Variants of a minibinder against ribosomal protein uL13

An arginine just beyond a short loop of the target, the bacterial large ribosomal subunit protein uL13, meets both acidic and aromatic side chains of an 88-residue minibinder. All structures and binding effects described here come from computation rather than experiment.

Target: MSTFTAKNETVQRDWYLVDAEGKTLGRLATELARRLRGKHKPVYTPHVDTGDYLVVINAEKIAVTGKKLQDKMYHRFTGYIGNLKTESLAQALERHPERVIEIAVKGMLPKGPLGRQMYRKLKVYAGTEHPHAAQQPQVLDI

Starting binder: MSYSEMLLEPIENMHDFYKDEPENGEEFAGYLDKLMEAVRKAKDTKKSLSKAINKWANKVLKENPDSEDMRLKATTMLVLLNEMLMAA

This arginine is target R116. Binder helix 1 lies along target residues I103 to Y119, while helix 4 covers a largely hydrophobic surface that includes target L25, L89, V100 and A104. All mutations are in the binder, and each trial is made from and compared with the running best, initially the starting design.

Trial 1. N54→D and L78→V alter residues at the edge of the interface: N54 grazes target Y80 and I81, and L78 grazes target L84. The variant ranks about the same and is not kept. D54 forms a salt bridge with target R76, and V78 just reaches target M73. A peripheral ion pair may gain little over contact with water.

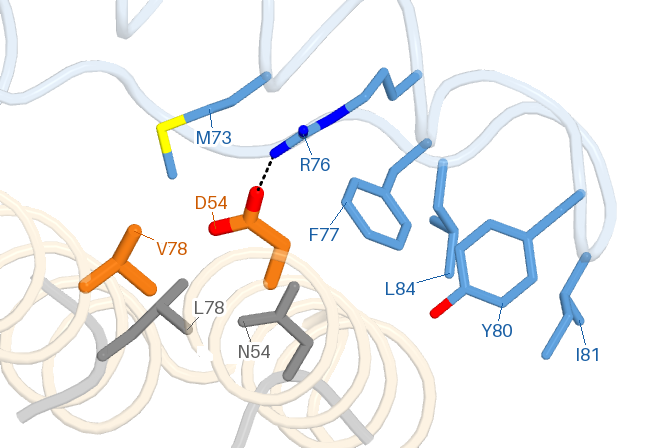
N54→D and L78→V near target M73, R76, Y80, I81 and L84, with old side chains gray, new ones orange and target residues blue. These views use one predicted model apiece and draw its polar contacts as dashes; the text counts only contacts that most of the models share.

Trial 2. P10→Q and D16→W both fall in helix 1. P10 rests against target G107, while D16 lies against target K111, hydrogen-bonds to the backbone of target G112, and holds target R116 by a salt bridge and a backbone hydrogen bond. The pair is predicted to impair binding and is dropped. The variant cannot be placed reliably on the target. A bulky, uncharged indole is plausibly a poor substitute for the carboxylate, but Q10 may also contribute.

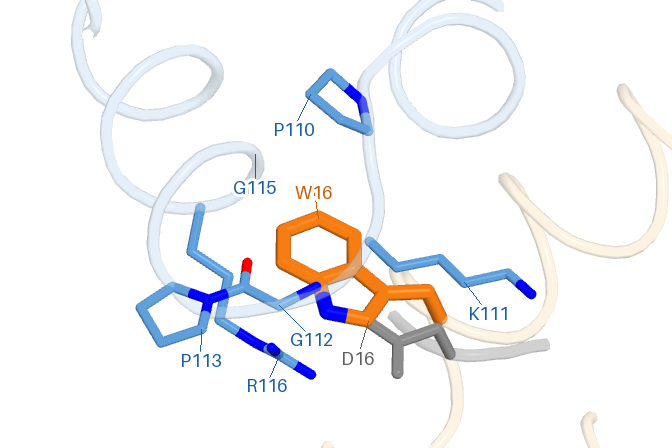
D16→W, laid onto the earlier design's pose, near target K111, G112 and R116.

Trial 3. M14→A shortens a side chain lying against target I103, K106 and G107, and N58→D charges one that skims target Y80, N83 and L84. The variant ranks higher, and both mutations are carried forward. A14 only brushes target K106 and G107, as D58 does target K85. These sparse contacts do not explain the gain, although a smaller residue at position 14 might let helix 1 settle more comfortably.

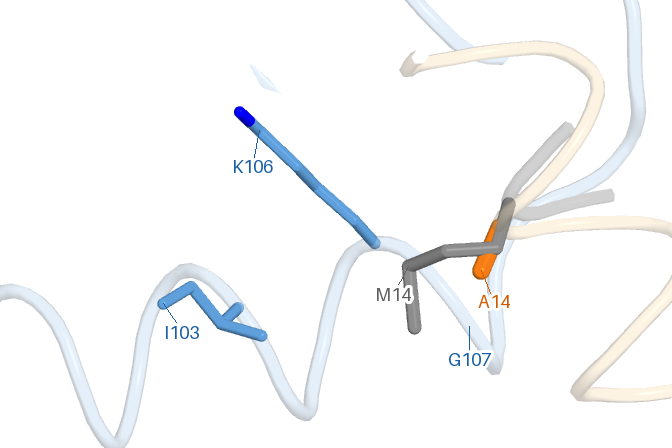
M14→A beside target I103, K106 and G107.

Trial 4. M86→P replaces a methionine near the end of helix 4 that contacts target M73. Predicted affinity falls sharply, and M86 stays. P86 has no lasting contact with the target. Proline lacks the amide hydrogen needed for helical hydrogen bonding, so it probably distorts this end of the helix.

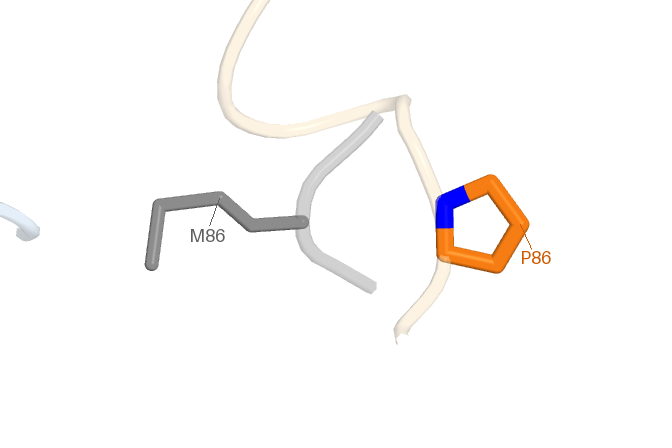
M86→P, with the old binder laid onto the new pose and no target residue close enough to draw.

Trial 5. T76→F and E83→G change the interface side of helix 4, where T76 sits against target V100 and I103, and E83 hydrogen-bonds to the backbone of target L25 and G26. The variant ranks far lower and is discarded. Its modelled placement is too uncertain to assign contacts. Phenylalanine may be too large for the space, while glycine removes the hydrogen-bonding side chain and tends to loosen helices; either could account for the loss.

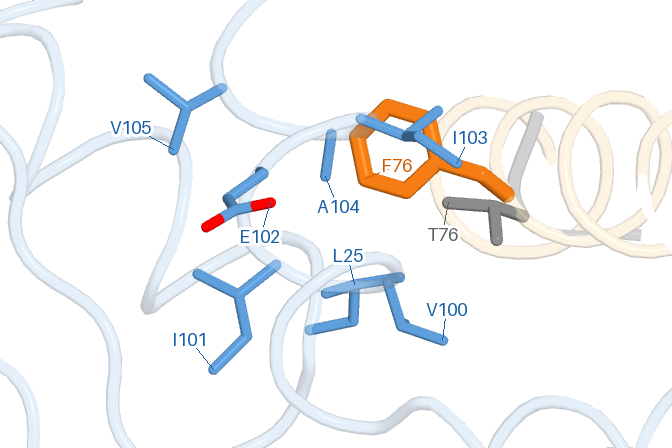
T76→F, laid onto the earlier design's pose, among target L25, V100, I103 and A104.

Trial 6. T75→V exchanges a hydroxyl for a methyl group in a helix 4 residue that touches target S88. This mutation alone is predicted to improve binding greatly, and it enters the running best. V75 still touches target S88, so the gain probably comes from chemistry rather than a new partner. Valine has nearly the shape of threonine but avoids the cost of partly burying a polar group near target L89 and A92.

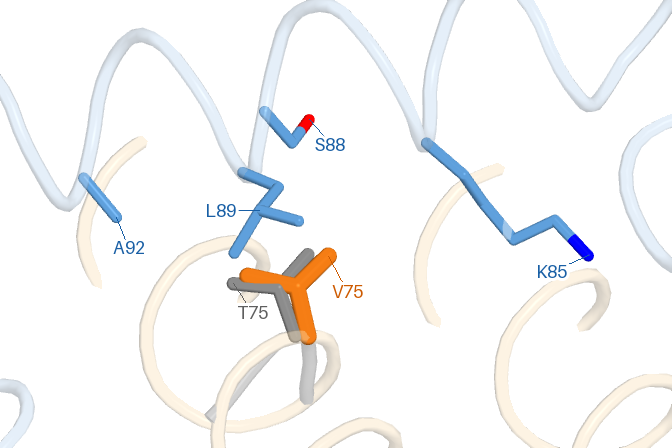
T75→V beside target S88, L89 and A92.

Trial 7. P10→I and L78→N replace residues that contact target G107 and Y74, respectively. The variant is predicted to bind better, and both mutations are kept. I10 spans target G107 and M108, whereas N78 has no consistent partner. Binder M77 also gains contact with target I103, and binder M84 with target G26. Isoleucine may offer more hydrophobic surface and a more regular helix than proline, though its effect is not isolated.

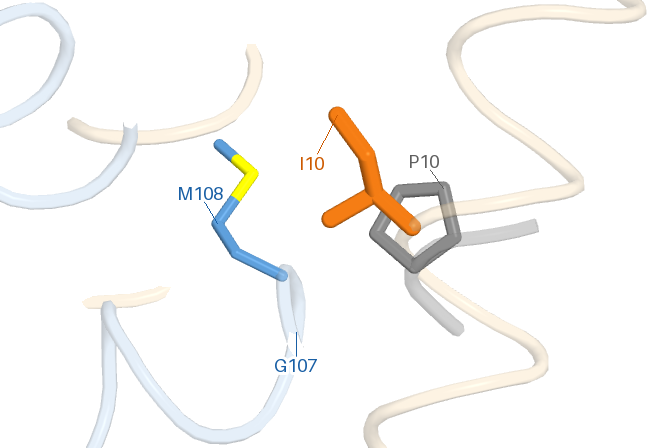
P10→I beside target G107 and M108.

Trial 8. D58→N restores the starting residue at a position now touching target I81, and K73→T removes a lysine that lies against target I103, close to the like charge of target R99. Predicted affinity is essentially unchanged, so the running best stands. N58 grazes target I81 and K85, and T73 retains the contact with target I103. Binder E68 loses its salt bridge to target R95, which may offset any relief of repulsion.

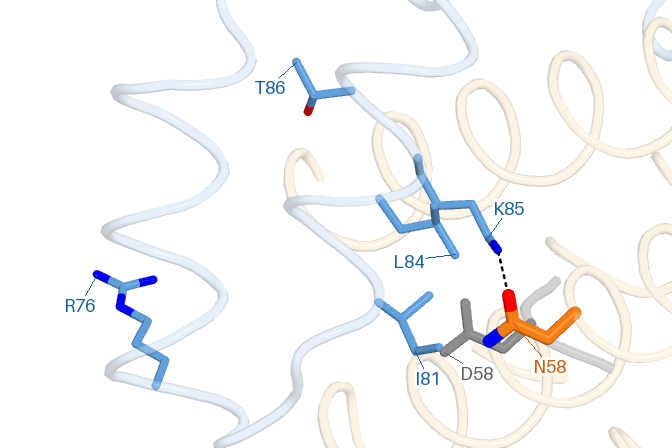
D58→N near target I81, L84 and K85.

Trial 9. K55→F and L61→W put aromatic residues on helix 3. K55 has no regular target partner, and L61 only skims target K85 and E87. The variant ranks about level, and neither mutation is kept. W61 leans on target S88, F55 remains unengaged, and binder L80 loses contact with target M108. The added bulk appears to trade one contact for another.

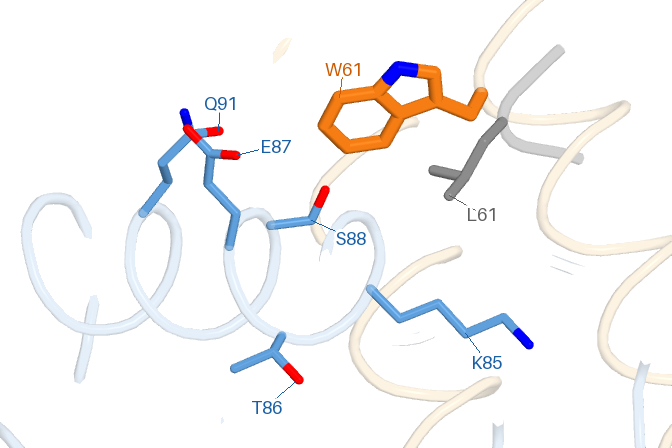
L61→W near target K85, E87 and S88.

Trial 10. D16→A and E68→R replace two acidic residues. D16 engages target K111, G112 and R116, while E68 forms a salt bridge with target R95 and both touches and hydrogen-bonds to target H96. The pair is expected to hurt binding substantially and is rejected. A16 keeps only the contact with target K111, and R68 scarcely reaches target H96. New contacts, from binder P65 to target L84 and binder E83 to target T65, do not compensate. Both sites are basic and probably favor acids, but the mutations cannot be weighed separately.

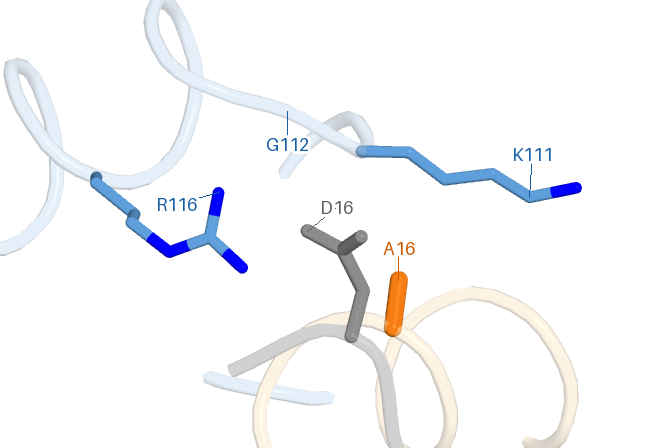
D16→A beside target K111, G112 and R116.

Trial 11. A14→E lengthens a residue in light contact with target K106 and G107, and K55→M changes one with no persistent contact. The variant is predicted to bind far worse and is set aside. No dependable binding geometry emerges. One plausible cause is a carboxylate forced against target G107 and the nonpolar target I103, although a contribution from M55 is not excluded.

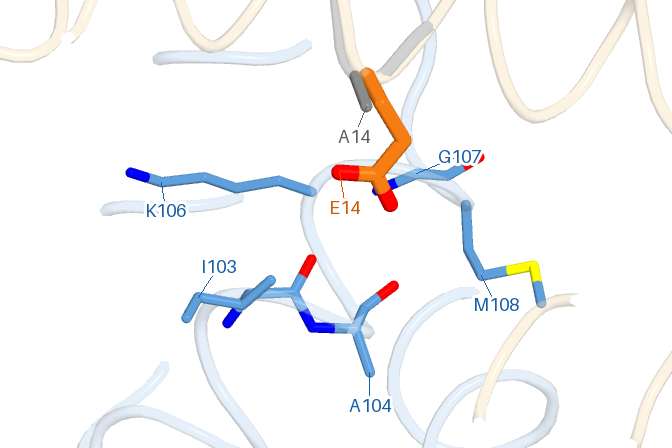
A14→E, laid onto the earlier design's pose, near target I103, K106 and G107.

Trial 12. L61→N makes a residue bordering target K85 and E87 polar, and N78→I makes an unengaged one hydrophobic. The ranking hardly moves, and the running best is retained. N61 meets target T86, while I78 finds no stable partner. Binder D58 gains contact with target F77, but binder M77 and L80 lose target I103 and M108, respectively. Positions 61 and 78 seem to tolerate either kind of side chain.

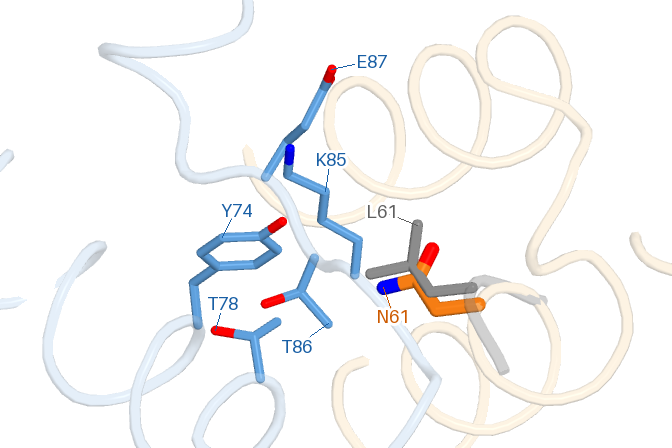
L61→N near target K85, T86 and E87.

Trial 13. Y18→L replaces an aromatic ring lying against target K106, and K55→R exchanges basic residues at a position without steady contact. Predicted affinity rises, and both mutations pass into the running best. L18 contacts target I103, while R55 stays free. Binder E21 gains a salt bridge to target R99, binder E68 shifts its packing from target H96 to R95, and binder L72 loses target I103. Leucine plausibly suits the aliphatic surface, but R55 could share the credit.

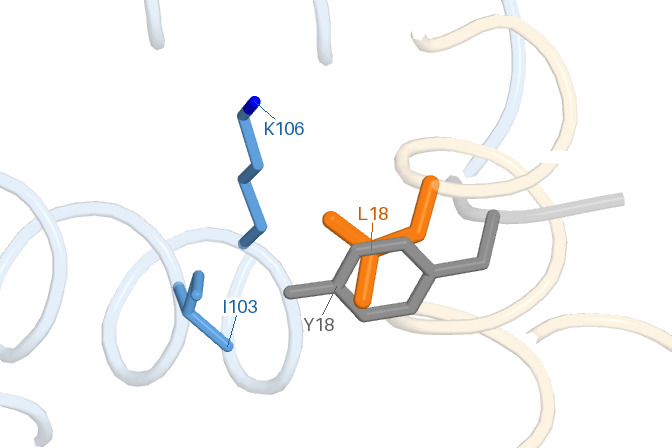
Y18→L beside target I103 and K106.

Trial 14. K47→F changes a residue resting on target F77, and T76→L enlarges the one against target V100 and I103. The variant ranks lower and is not kept. F47 only brushes target F77 and T78. L76 keeps the partners of threonine, but among other shifts binder V79 loses target L25. Together with trial 5, this suggests limited room at position 76, although neither trial changes it alone.

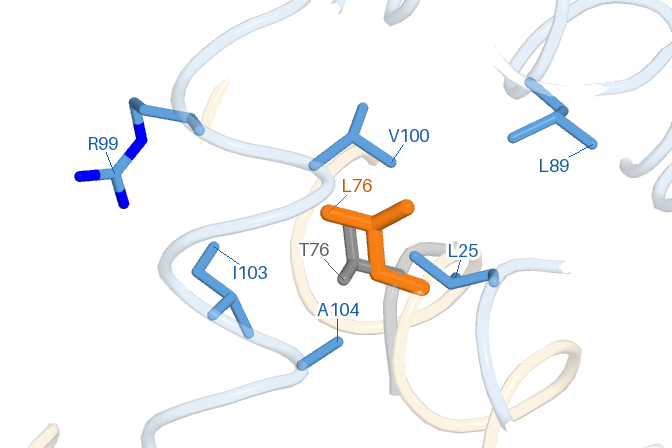
T76→L among target L25, V100 and I103.

Trial 15. E21→D shortens a loop residue that forms salt bridges with target R99 and K106. The mutation is expected to make little difference, and E21 stays. D21 pairs only with target R99, and binder K19 comes near the like charge of target R116. An acid of either length seems adequate at this basic edge.

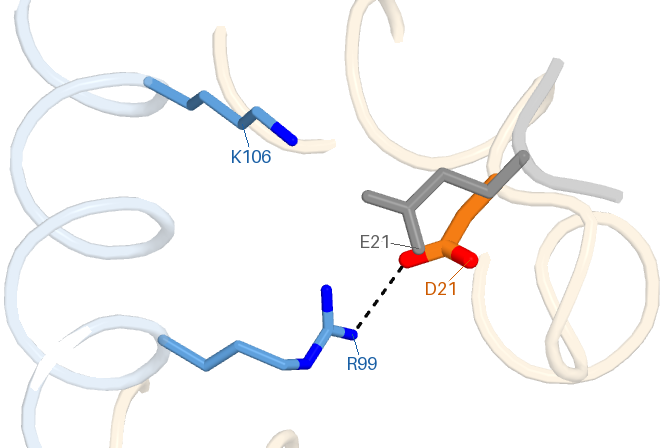
E21→D near target R99 and K106.

Trial 16. I10→K places a charge where isoleucine covers target G107 and M108, and D16→Q neutralizes the residue that engages target K111, G112 and R116. Predicted affinity falls steeply, and both are discarded. K10 barely reaches target G107, and Q16 touches and hydrogen-bonds to target K111 alone. Binder N13 loses its hydrogen bond to the backbone of target L109, and binder L18 loses target I103. Helix 1 appears to be less well seated, through either mutation or both.

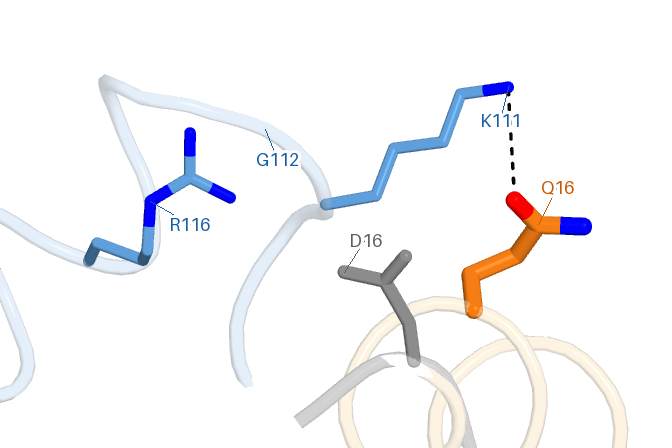
D16→Q beside target K111, G112 and R116.

Trial 17. D16→S and F17→D move the acid one position along helix 1. D16 has the partners just described, and F17 nestles among target K106, L109, G115, R116 and Y119. The variant is predicted to bind worse and is dropped. S16 touches only target K111, D17 touches only target K106, and binder D20 loses its salt bridge to target R116. Net charge is preserved, so the loss probably reflects the displaced carboxylate, the missing ring, or both.

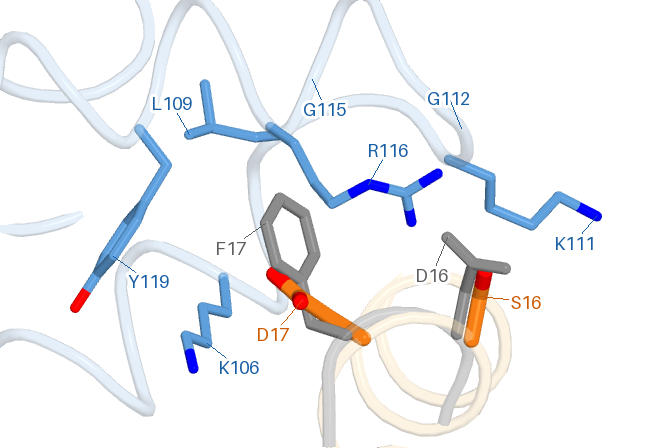
F17→D and D16→S among target K106, L109, K111, R116 and Y119.

Trial 18. M86→Q puts an amide in place of a methionine that now grazes target F77. The variant ranks alongside the running best without replacing it. Q86 makes no sustained target contact. The methionine contact thus appears dispensable, which supports a backbone explanation for the effect of proline in trial 4.

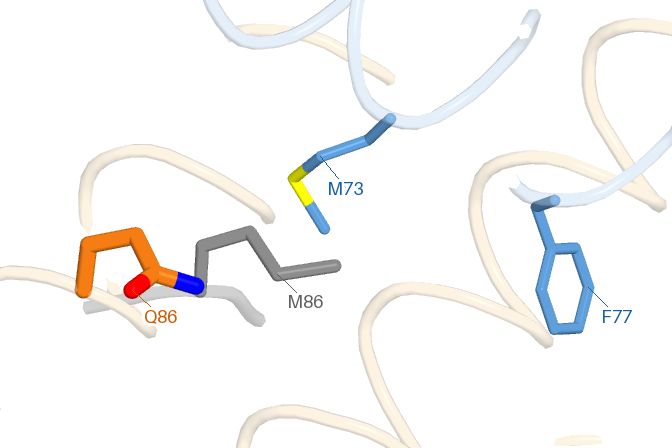
M86→Q near target M73 and F77.

Trial 19. E12→D shortens the acid paired with target K111, and M86→E charges the residue bordering target F77. Predicted binding stays about the same, and neither mutation is adopted. D12 keeps the salt bridge and also lies against target K111, while E86 has no steady partner. The flexible lysine can presumably reach either acid.

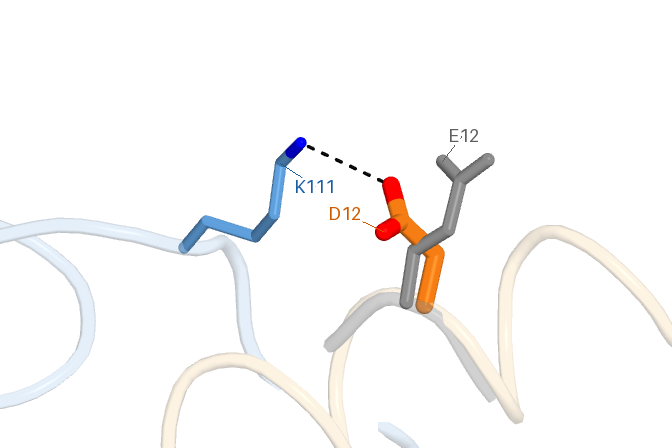
E12→D beside target K111.

The best design overall is that of trial 13, which carries P10→I, M14→A, Y18→L, K55→R, N58→D, T75→V and L78→N. It ranks far higher than the start, and its interface is predicted with confidence.

Final binder: MSYSEMLLEIIENAHDFLKDEPENGEEFAGYLDKLMEAVRKAKDTKKSLSKAINRWADKVLKENPDSEDMRLKAVTMNVLLNEMLMAA

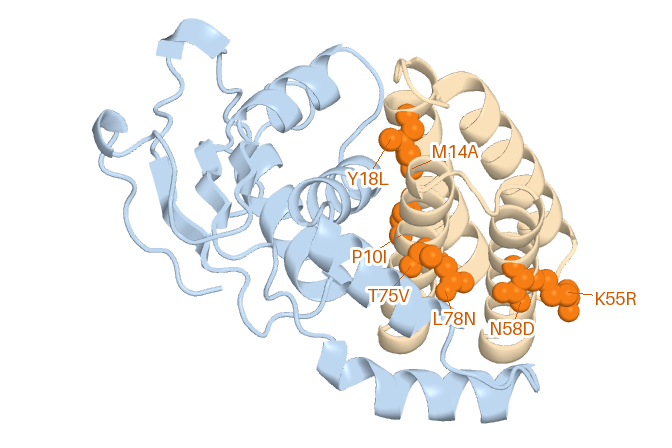
The final complex, with the target pale blue, the binder pale orange and side chains that differ from the start as orange spheres.

Against this target, the predictions favor compact hydrophobic packing bordered by acids. On binder helix 4, the clearest preference is valine at position 75, against target S88 and L89. Binder L72, T76, V79 and L80 continue this surface, and E83 hydrogen-bonds to the backbone of target L25 and G26. On helix 1, the favored set is isoleucine at 10, a small residue at 14, aspartate at 16 facing target R116, phenylalanine at 17 and leucine at 18, although these preferences rest on paired mutations. Acids at binder positions 12, 20, 21 and 68 meet the target's lysines and arginines, with either length accepted at 12 and 21.

Binder positions 61, 78 and 86 appear tolerant, apart from proline at 86. The predictions also disfavor variants that replace D16, enlarge T76, strip the acid from 68 or 83, or put a charge at 10, 14 or 17.